# Designing a nanobody against a bacterial YCII-related domain-containing protein

Our target is a bacterial YCII-related domain-containing protein: MFVISITYTKSASEIDALLTAHKQFLNEQYADGVFLMSGRKVPRSGGIIIADATDRAEVEAIIETDPFYIGGVAEYEITEFVPSMTAEALSVFRHISDRN

Our starting binder is a nanobody, numbered sequentially along its chain: QWQLVESGGGLVQAGGSLRLSCTASGFTSSTYINGWYRQTAGNEREWVAFILSSGTAAYADSVKGRFTISRDNAKNTVYLQMNSLKPEDTAVYYCATVSSRGPNRWSWGQGTPVTVSS

Structure prediction before any mutation:
């Protein structure tokens, strides 16, 4: 699974100009089941997306379709992790092979 | 299967106007983003403008107030109206479509050259 950390590099007005487009991008990925959740960082400096994608290359390809990426208003960090432990509500994502 | 055909490029004097067109077979509401990019010799391709399926448009800072992107869905055509052209706008202009789904997310035209003389 992947954590995508978005950090804004432009003004609030420049981000707001692309926000509707960005939300439509998120909704496409939710509909495909790739994005599981997303939200604004605290303090407000960007966003976080949790993705269940096949590999890093798929995540990178998806990011390149994000209006924030296309418009050059944000930077992206991708961290892959293995969800070896989860709450029961998220047990469908748990990787049992890492639990001993 | 997207095929993108650009037209409307050419030579124009500074302060002049050009209208670029990009026609694609079969794209409509399934195309997430229609965009224009440009490239000068020895440089990376630069984003110019895009328009979403919703009609929301955005522009690079270097062209804001001078360029306008629009779409005619009945003709499957995206336009870039370029006004108050400057010599630094000289580039090969590429039309692109972006899908948020599938293995081939990006489709590109062959490019149309624009030269702005002083």
């Amino acid at each position: 699974m992947f954590v995508i950390s978005i950090t804004y590099t432009k003004s609030a007005s420049e981000i707001d100009a692309l926000l509707t487009a960005h939300k439509q991008f998120l909704n496409e990925q939710y509909a495909d089941g790739v994005f599981l959740m997303s939200g604004r960082k605290v303090p407000r400096s960007g966003g976080i997306i949790i993705a269940d994608a096949t590999d890093r290359a798929e995540v990178e390809a998806i990011i390149e379709t994000d209006p924030f990426y296309i418009g050059g208003v944000a930077e992206y960090e991708i961290t892959e992790f293995v969800p070896s432990m989860t709450a029961e509500a998220l047990s469908v994502f748990r990787h049992i092979s890492d639990r001993n | 299967q997207w095929q993108l055909v650009e037209s409307g490029g050419g030579l124009v004097q500074a302060g002049g106007s050009l209208r670029l067109s990009c026609t694609a077979s079969g794209f409509t509401s399934s195309t997430y983003i229609n965009g224009w990019y440009r490239q000068t010799a020895g440089n990376e391709r630069e984003w110019v403008a895009f328009i979403l399926s919703s009609g929301t448009a955005a522009y690079a800072d270097s062209v804001k107030g001078r360029f306008t992107i629009s779409r005619d869905n009945a003709k499957n055509t995206v336009y870039l109206q370029m006004n108050s052209l400057k010599p630094e706008d000289t580039a090969v202009y590429y039309c692109a479509t972006v899908s948020s789904r599938g293995p081939n997310r990006w489709s590109w035209g062959q490019g149309t050259p624009v030269t702005v003389s002083s």

Every structure and outcome here comes from computation, and none from an assay.

Design 1. We begin with three binder substitutions, Y32L in CDR1, L52G in CDR2 and S100G in CDR3. The starting nanobody has no reliable pose, so we cannot say what the old residues touch. This variant's predicted affinity for the target decreases, and its placement is also uncertain. Two glycines remove side chains and may loosen the loops, but we have no contacts to confirm that. The start remains the parent sequence.

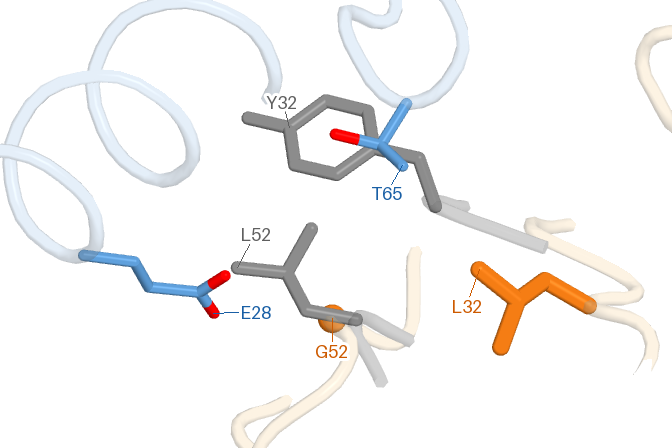
Y32L and L52G are overlaid near target E28 and T65, with old side chains in gray, new ones in orange and target residues in blue. Each close-up shows one of several predicted models, with close polar atoms joined by dashes; the text counts only contacts that most of the models share.

Design 2. Next come T31R and Y32F in CDR1 and W106I in CDR3, again with no known contacts to guide us. Edited this way, the binder is predicted to bind less strongly. It still finds no dependable pose, so the structure cannot tell us whether the added charge, the missing hydroxyl or the lost indole ring matters.

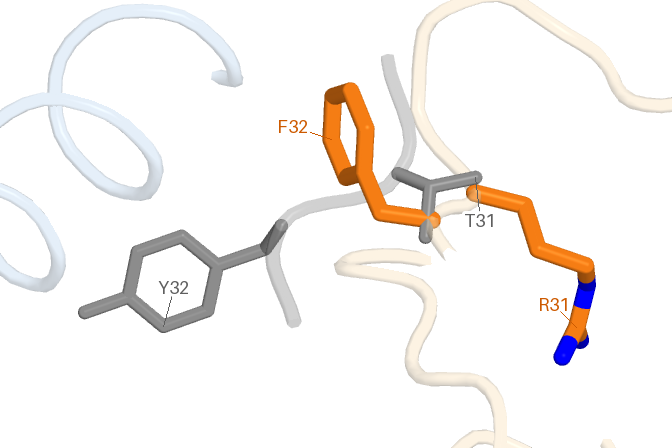
Y32F and T31R are shown in overlay, with no target residue near enough to draw.

Design 3. Still working from the unplaced starting binder, we make Y32Q, F50L in CDR2, and S100H. These substitutions are expected to improve binding, and this design becomes the parent sequence. We now have a pose to read. Binder L50 rests on a hydrophobic patch of target L18, P67 and I70, while binder H100 lies against target A61, I62 and T65. Binder Q32 makes no lasting contact. Leucine may fit that patch better than the bulkier phenylalanine, although the three substitutions share the result.

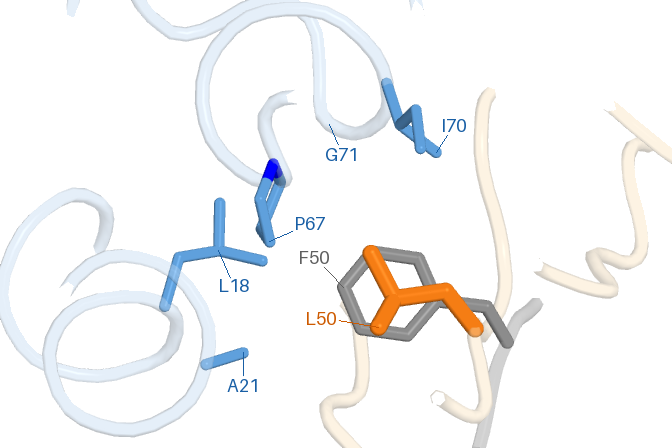
F50L is shown with target L18, A21, P67, I70 and G71.

Design 4. Now we try T31N, T56D and W106I. In the parent sequence, T31 grazes target E28, and T56 in CDR2 touches target A21 and Q24, hydrogen bonding to the latter. Binder W106 lies against target E64, Y69 and I70, with a hydrogen bond to E64. With these substitutions in place, predicted engagement is far worse than for the parent sequence, and no reliable pose remains. Isoleucine lacks tryptophan's broad ring and side-chain donor, and aspartate brings negative charge toward an acidic surface. Either could contribute.

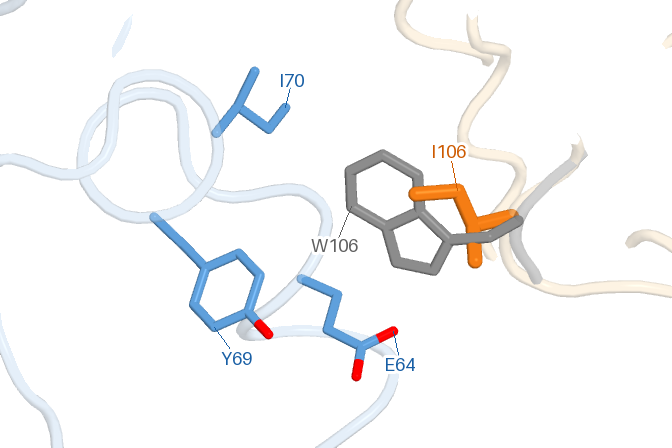
W106I is laid onto the parent's pose beside target E64, Y69 and I70.

Design 5. Consider L50K, H100D and R101K. Binder L50 occupies the hydrophobic patch, H100 meets target A61, I62 and T65, and R101 in CDR3 forms a salt bridge with target D32. With these substitutions, the modelled binder appears to bind less tightly. It adopts a different pose, in which K50 touches target I62 and neither D100 nor K101 holds a contact. Burying a lysine in the original patch would probably be costly, though the CDR3 substitutions may also play a part.

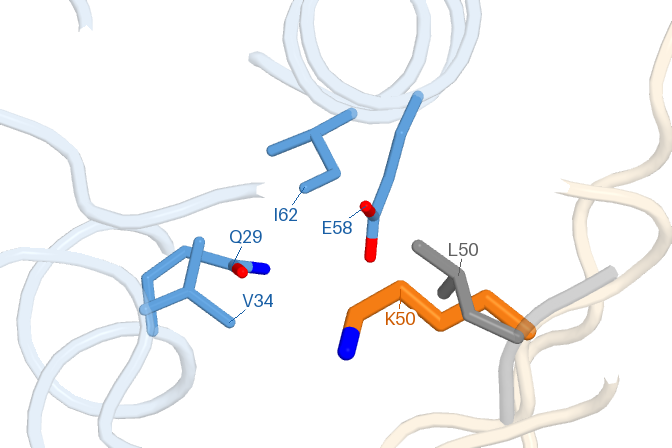
L50K is shown in overlay with target Q29, V34, E58 and I62.

Design 6. Here we make Q32Y, T56H and H100S. Binder Q32 has no steady partner, T56 touches target A21 and Q24, and H100 sits against target A61, I62 and T65. The variant's predicted affinity increases, and it becomes the parent sequence. The pose shifts, and binder Y32 lies against target F25, E28 and T65, hydrogen bonding to the T65 backbone. Binder S100 hydrogen bonds to target E28 and, through its own backbone, to Q29. Binder H56 reaches target T20 and R105 gains target T65, while binder I33 and Y37 give up contacts. The new grip around target E28 probably outweighs those losses. Notice that only F50L and T56H now separate us from the start.

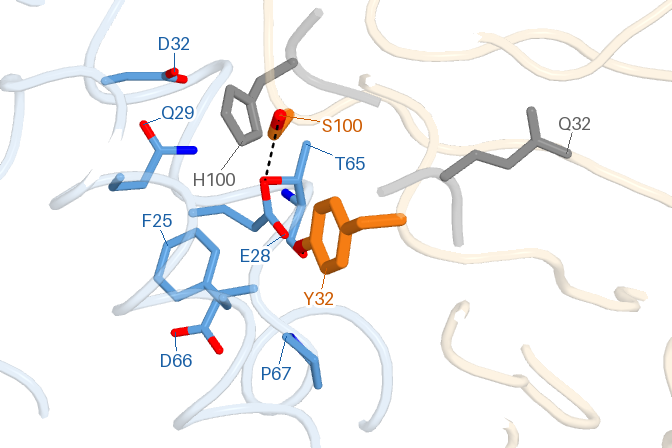
H100S and Q32Y are overlaid among target F25, E28, Q29, D32, T65, D66 and P67.

Design 7. We turn to Y32K, I33V and S100R. Binder Y32 and S100 make the contacts around target E28 that we just described, and I33 in CDR1 touches target P67. With these changes, the binder is predicted to bind far less strongly. Yet K32 forms a salt bridge with target E28, R100 forms one with target D32, and V33 meets target T65 and I70. The pose moves, costing binder H56 its contact with target T20 and R105 its contact with target T65. The new charge pairs apparently cannot replace the lost packing.

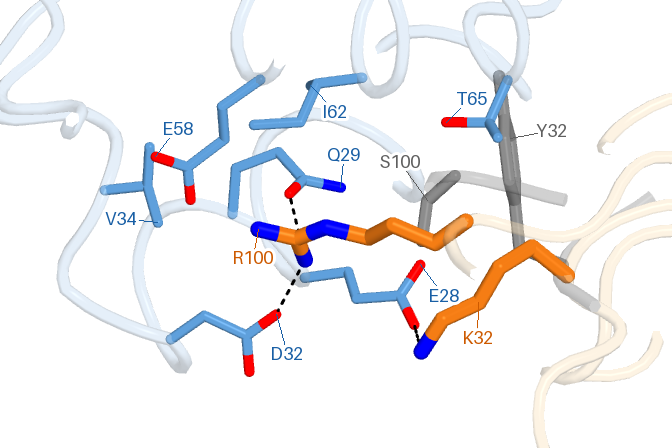
S100R and Y32K are overlaid near target E28, Q29, D32, I62 and T65.

Design 8. Now we take a single substitution, R105E, in CDR3, where the arginine lies along target A61 and T65. R105E is expected to weaken binding greatly, and the binder can no longer be placed with confidence. This target helix carries E58 and E64, so a glutamate probably meets repulsion where arginine is welcome.

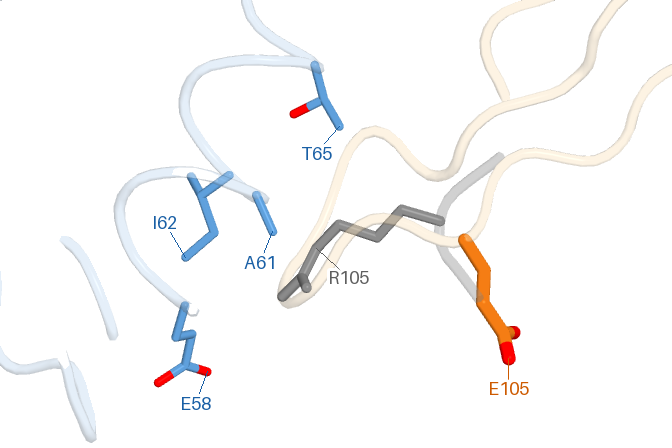
R105E is laid onto the parent's pose beside target E58, A61, I62 and T65.

Design 9. Next are L50F, L52M and R101N. Binder L50 only brushes target A21, P67 and I70 in this pose, L52 rests on target A21 and Q24, and R101 touches target D32. With all three in place, the target is predicted to be engaged far worse than by the parent sequence. No trustworthy pose emerges. The two CDR2 leucines may supply a shape that their replacements cannot match, but this design does not separate the substitutions.

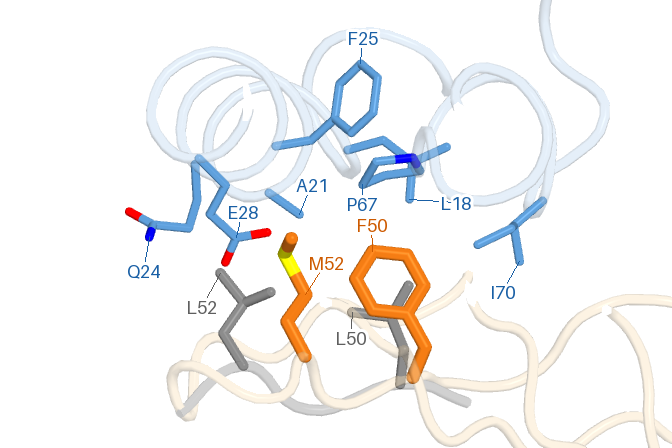
L52M and L50F are shown with target L18, A21, Q24, F25, E28, P67 and I70.

Design 10. Y32F removes just the hydroxyl from a binder tyrosine that touches target F25, E28 and T65 and hydrogen bonds to the T65 backbone. With Y32F, the modelled binder appears to bind about as tightly. The ring stays against target F25 and E28 while the T65 contacts disappear, which suggests that the hydrogen bond adds little. The parent sequence keeps its tyrosine.

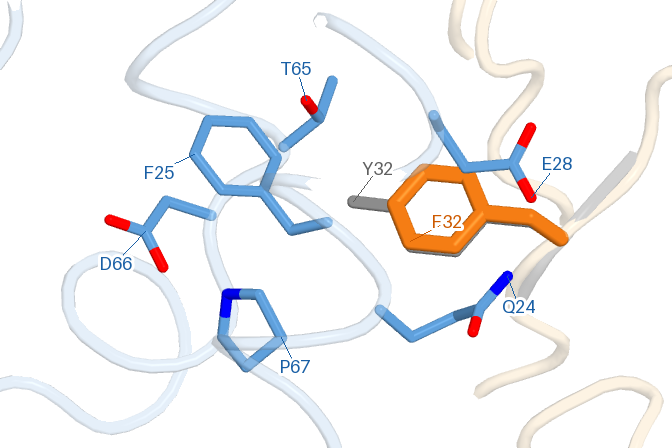
Y32F is shown with target Q24, F25, E28, T65, D66 and P67.

Design 11. R105L puts a neutral, hydrophobic side chain where the binder's arginine meets target A61 and T65. The R105L variant's predicted affinity falls sharply. Leucine touches target A61 and E64, and the binder gains contacts around target P67 and I70, but its Y32 loses target F25, E28 and the backbone hydrogen bond. Together with R105E, this suggests that arginine's length and positive charge help position the whole interface.

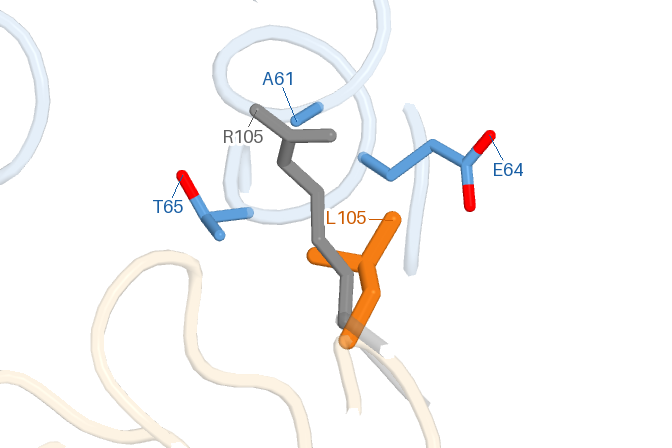
R105L is shown in overlay with target A61, E64 and T65.

Design 12. We combine L50F, S99Y and R105E. Binder L50 skims target A21, P67 and I70, S99 in CDR3 grazes target T65, and R105 rests on target A61 and T65. So edited, the binder is predicted to bind far less strongly, and it has no dependable pose. R105E causes a large loss by itself, so we learn little about the two added rings.

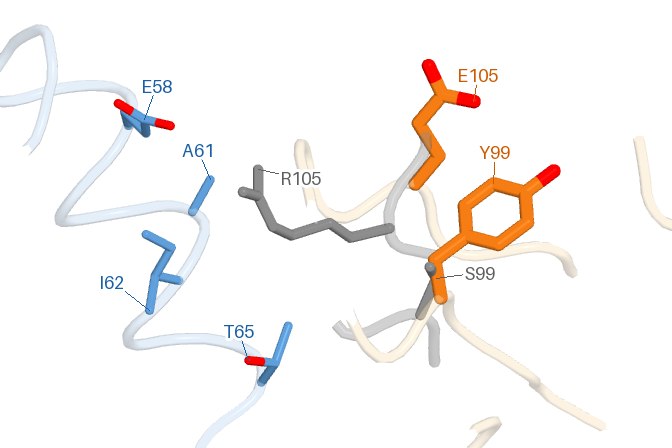
R105E and S99Y are laid onto the parent's pose near target E58, A61, I62 and T65.

Design 13. Now take L52Y, S99L and R105S. Binder L52 sits on target A21 and Q24, S99 lightly touches target T65, and R105 lies along target A61 and T65. This combination is expected to weaken binding greatly, and its placement is uncertain. Serine offers neither arginine's reach nor its charge, which fits the other results at position 105, though the larger side chains at 52 and 99 may also crowd the interface.

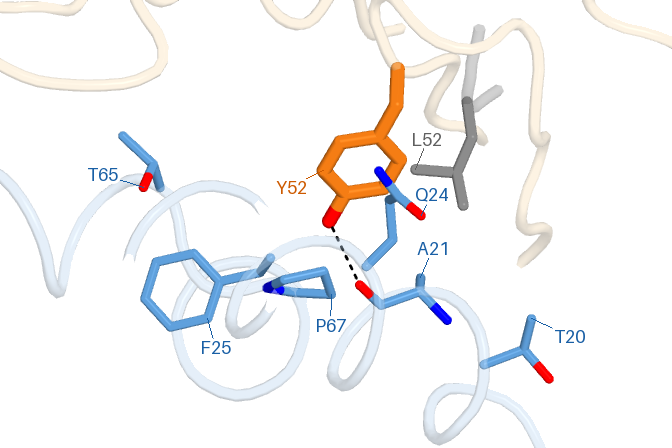
L52Y is shown with target T20, A21, Q24, F25, T65 and P67.

Design 14. Here R101N stands alone, replacing the binder arginine that touches target D32. With R101N in place, predicted engagement is about as good as for the parent sequence, which we keep. Asparagine hydrogen bonds to the same aspartate, so a neutral polar partner seems sufficient. That points to the CDR2 substitutions as the likelier cause of the loss in design 9.

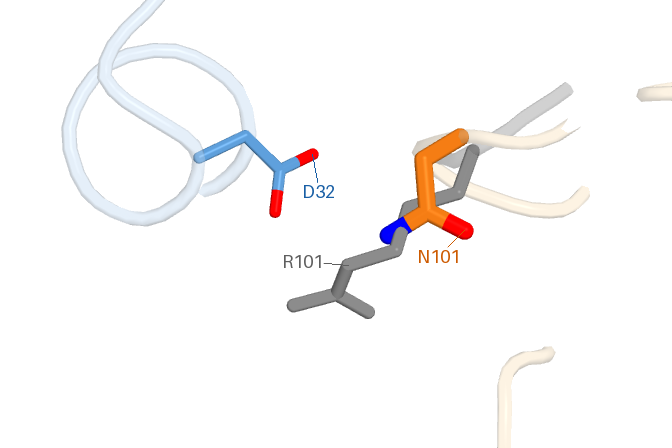
R101N is shown beside target D32.

Design 15. I33L moves a branch in the CDR1 side chain that rests on target P67. With I33L, the modelled binder appears to bind more tightly, and this becomes the parent sequence. L33 itself only brushes target T65 and I70. Elsewhere, binder L50 settles onto target P67, while framework W47 loses target L18. Leucine may let its neighbors sit more comfortably, but the contacts do not clearly explain the gain.

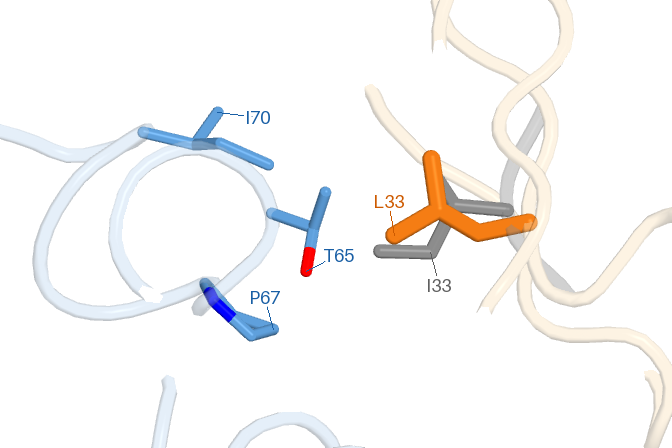
I33L is shown with target T65, P67 and I70.

Design 16. We try H56D, N104K and W106I. Binder H56 touches target T20, N104 in CDR3 has no steady partner, and W106 covers target T65 and I70. This variant's predicted affinity drops steeply. D56 scarcely reaches target T20, K104 finds no partner, and I106 touches target E64 instead. New contacts from binder Y37, W47 and L52 do not compensate. As in design 4, aspartate at 56 and isoleucine at 106 arrive together, so either added negative charge or lost ring packing could be responsible.

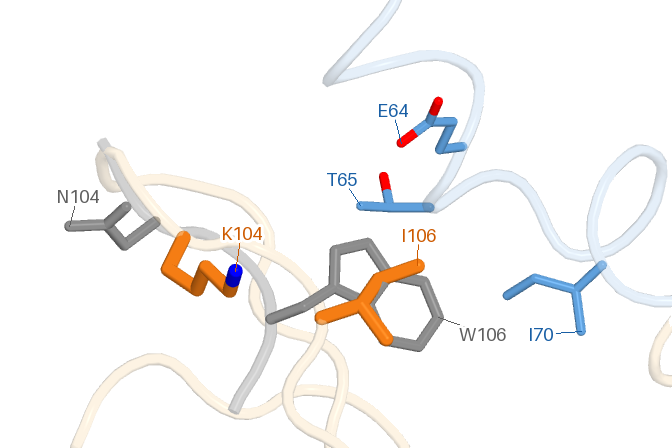
W106I and N104K are shown with target E64, T65 and I70.

Design 17. L50M exchanges the binder leucine on target P67 for a longer, unbranched side chain. With this substitution, the binder is predicted to bind far less strongly. Methionine nevertheless touches target P67 and I70, binder S53 and S54 gain hydrogen bonds to target Q24, and R105 gains target A61. These contacts do not explain the loss, although leucine's compact shape may simply fit better.

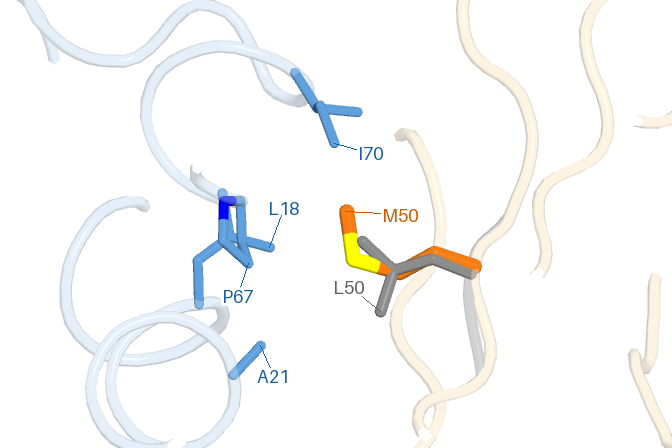
L50M is shown with target L18, A21, P67 and I70.

Design 18. Y32M replaces the binder tyrosine that lies against target F25, E28 and T65 and bonds to the T65 backbone. Y32M is expected to weaken binding greatly. Methionine reaches the same residues without the hydrogen bond. Since phenylalanine also lacks that bond and is tolerated, the flat, rigid aromatic ring is probably what matters.

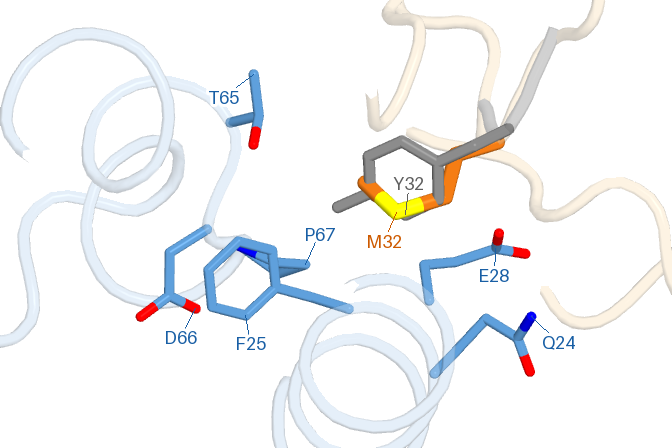
Y32M is shown with target Q24, F25, E28, T65, D66 and P67.

Our best binder overall is design 15, which carries I33L, F50L and T56H: QWQLVESGGGLVQAGGSLRLSCTASGFTSSTYLNGWYRQTAGNEREWVALILSSGHAAYADSVKGRFTISRDNAKNTVYLQMNSLKPEDTAVYYCATVSSRGPNRWSWGQGTPVTVSS

It has a confidently modelled interface and is predicted to bind far better than the start.

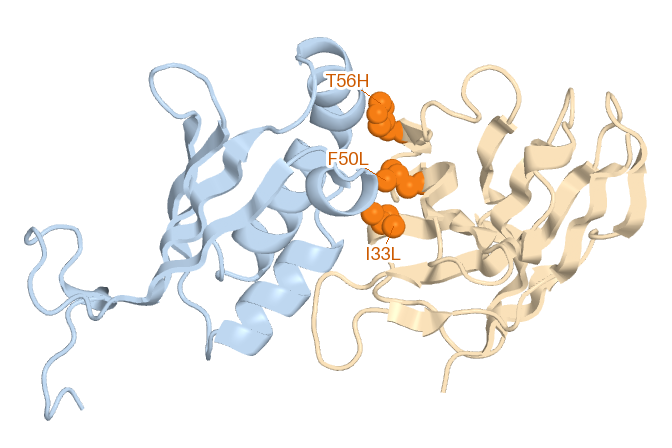
The final complex shows the target in pale blue and the binder in pale orange, with side chains that differ from the start as orange spheres.

So what does this target want? It presents a largely helical, acidic surface with a hydrophobic patch around P67 and I70. The predictions favor an aromatic ring at binder position 32, either tyrosine or phenylalanine, against target F25 and E28. They favor leucine at binder positions 33 and 50, beside that patch. They also favor arginine at 105, which in the best design lies on target T65 and forms a salt bridge with target E58. Binder position 101 is more forgiving, accepting arginine or asparagine opposite target D32.

Other binder residues look worth keeping, although none is tested alone. L52 rests on target A21 and Q24, H56 meets target T20, the small polar S100 bonds to target E28 and Q29, and W106 covers target T65 and I70. Binder W47 adds packing against target I70 and G71, as V98 does against target T65.

The predictions argue against methionine at binder position 32 or 50 and against glutamate or leucine at 105. Less directly, they disfavor lysine at 32, lysine or phenylalanine at 50, aspartate at 56 and isoleucine at 106. Throughout, they favor side chains whose shape and charge preserve the overall fit over those that merely add contacts.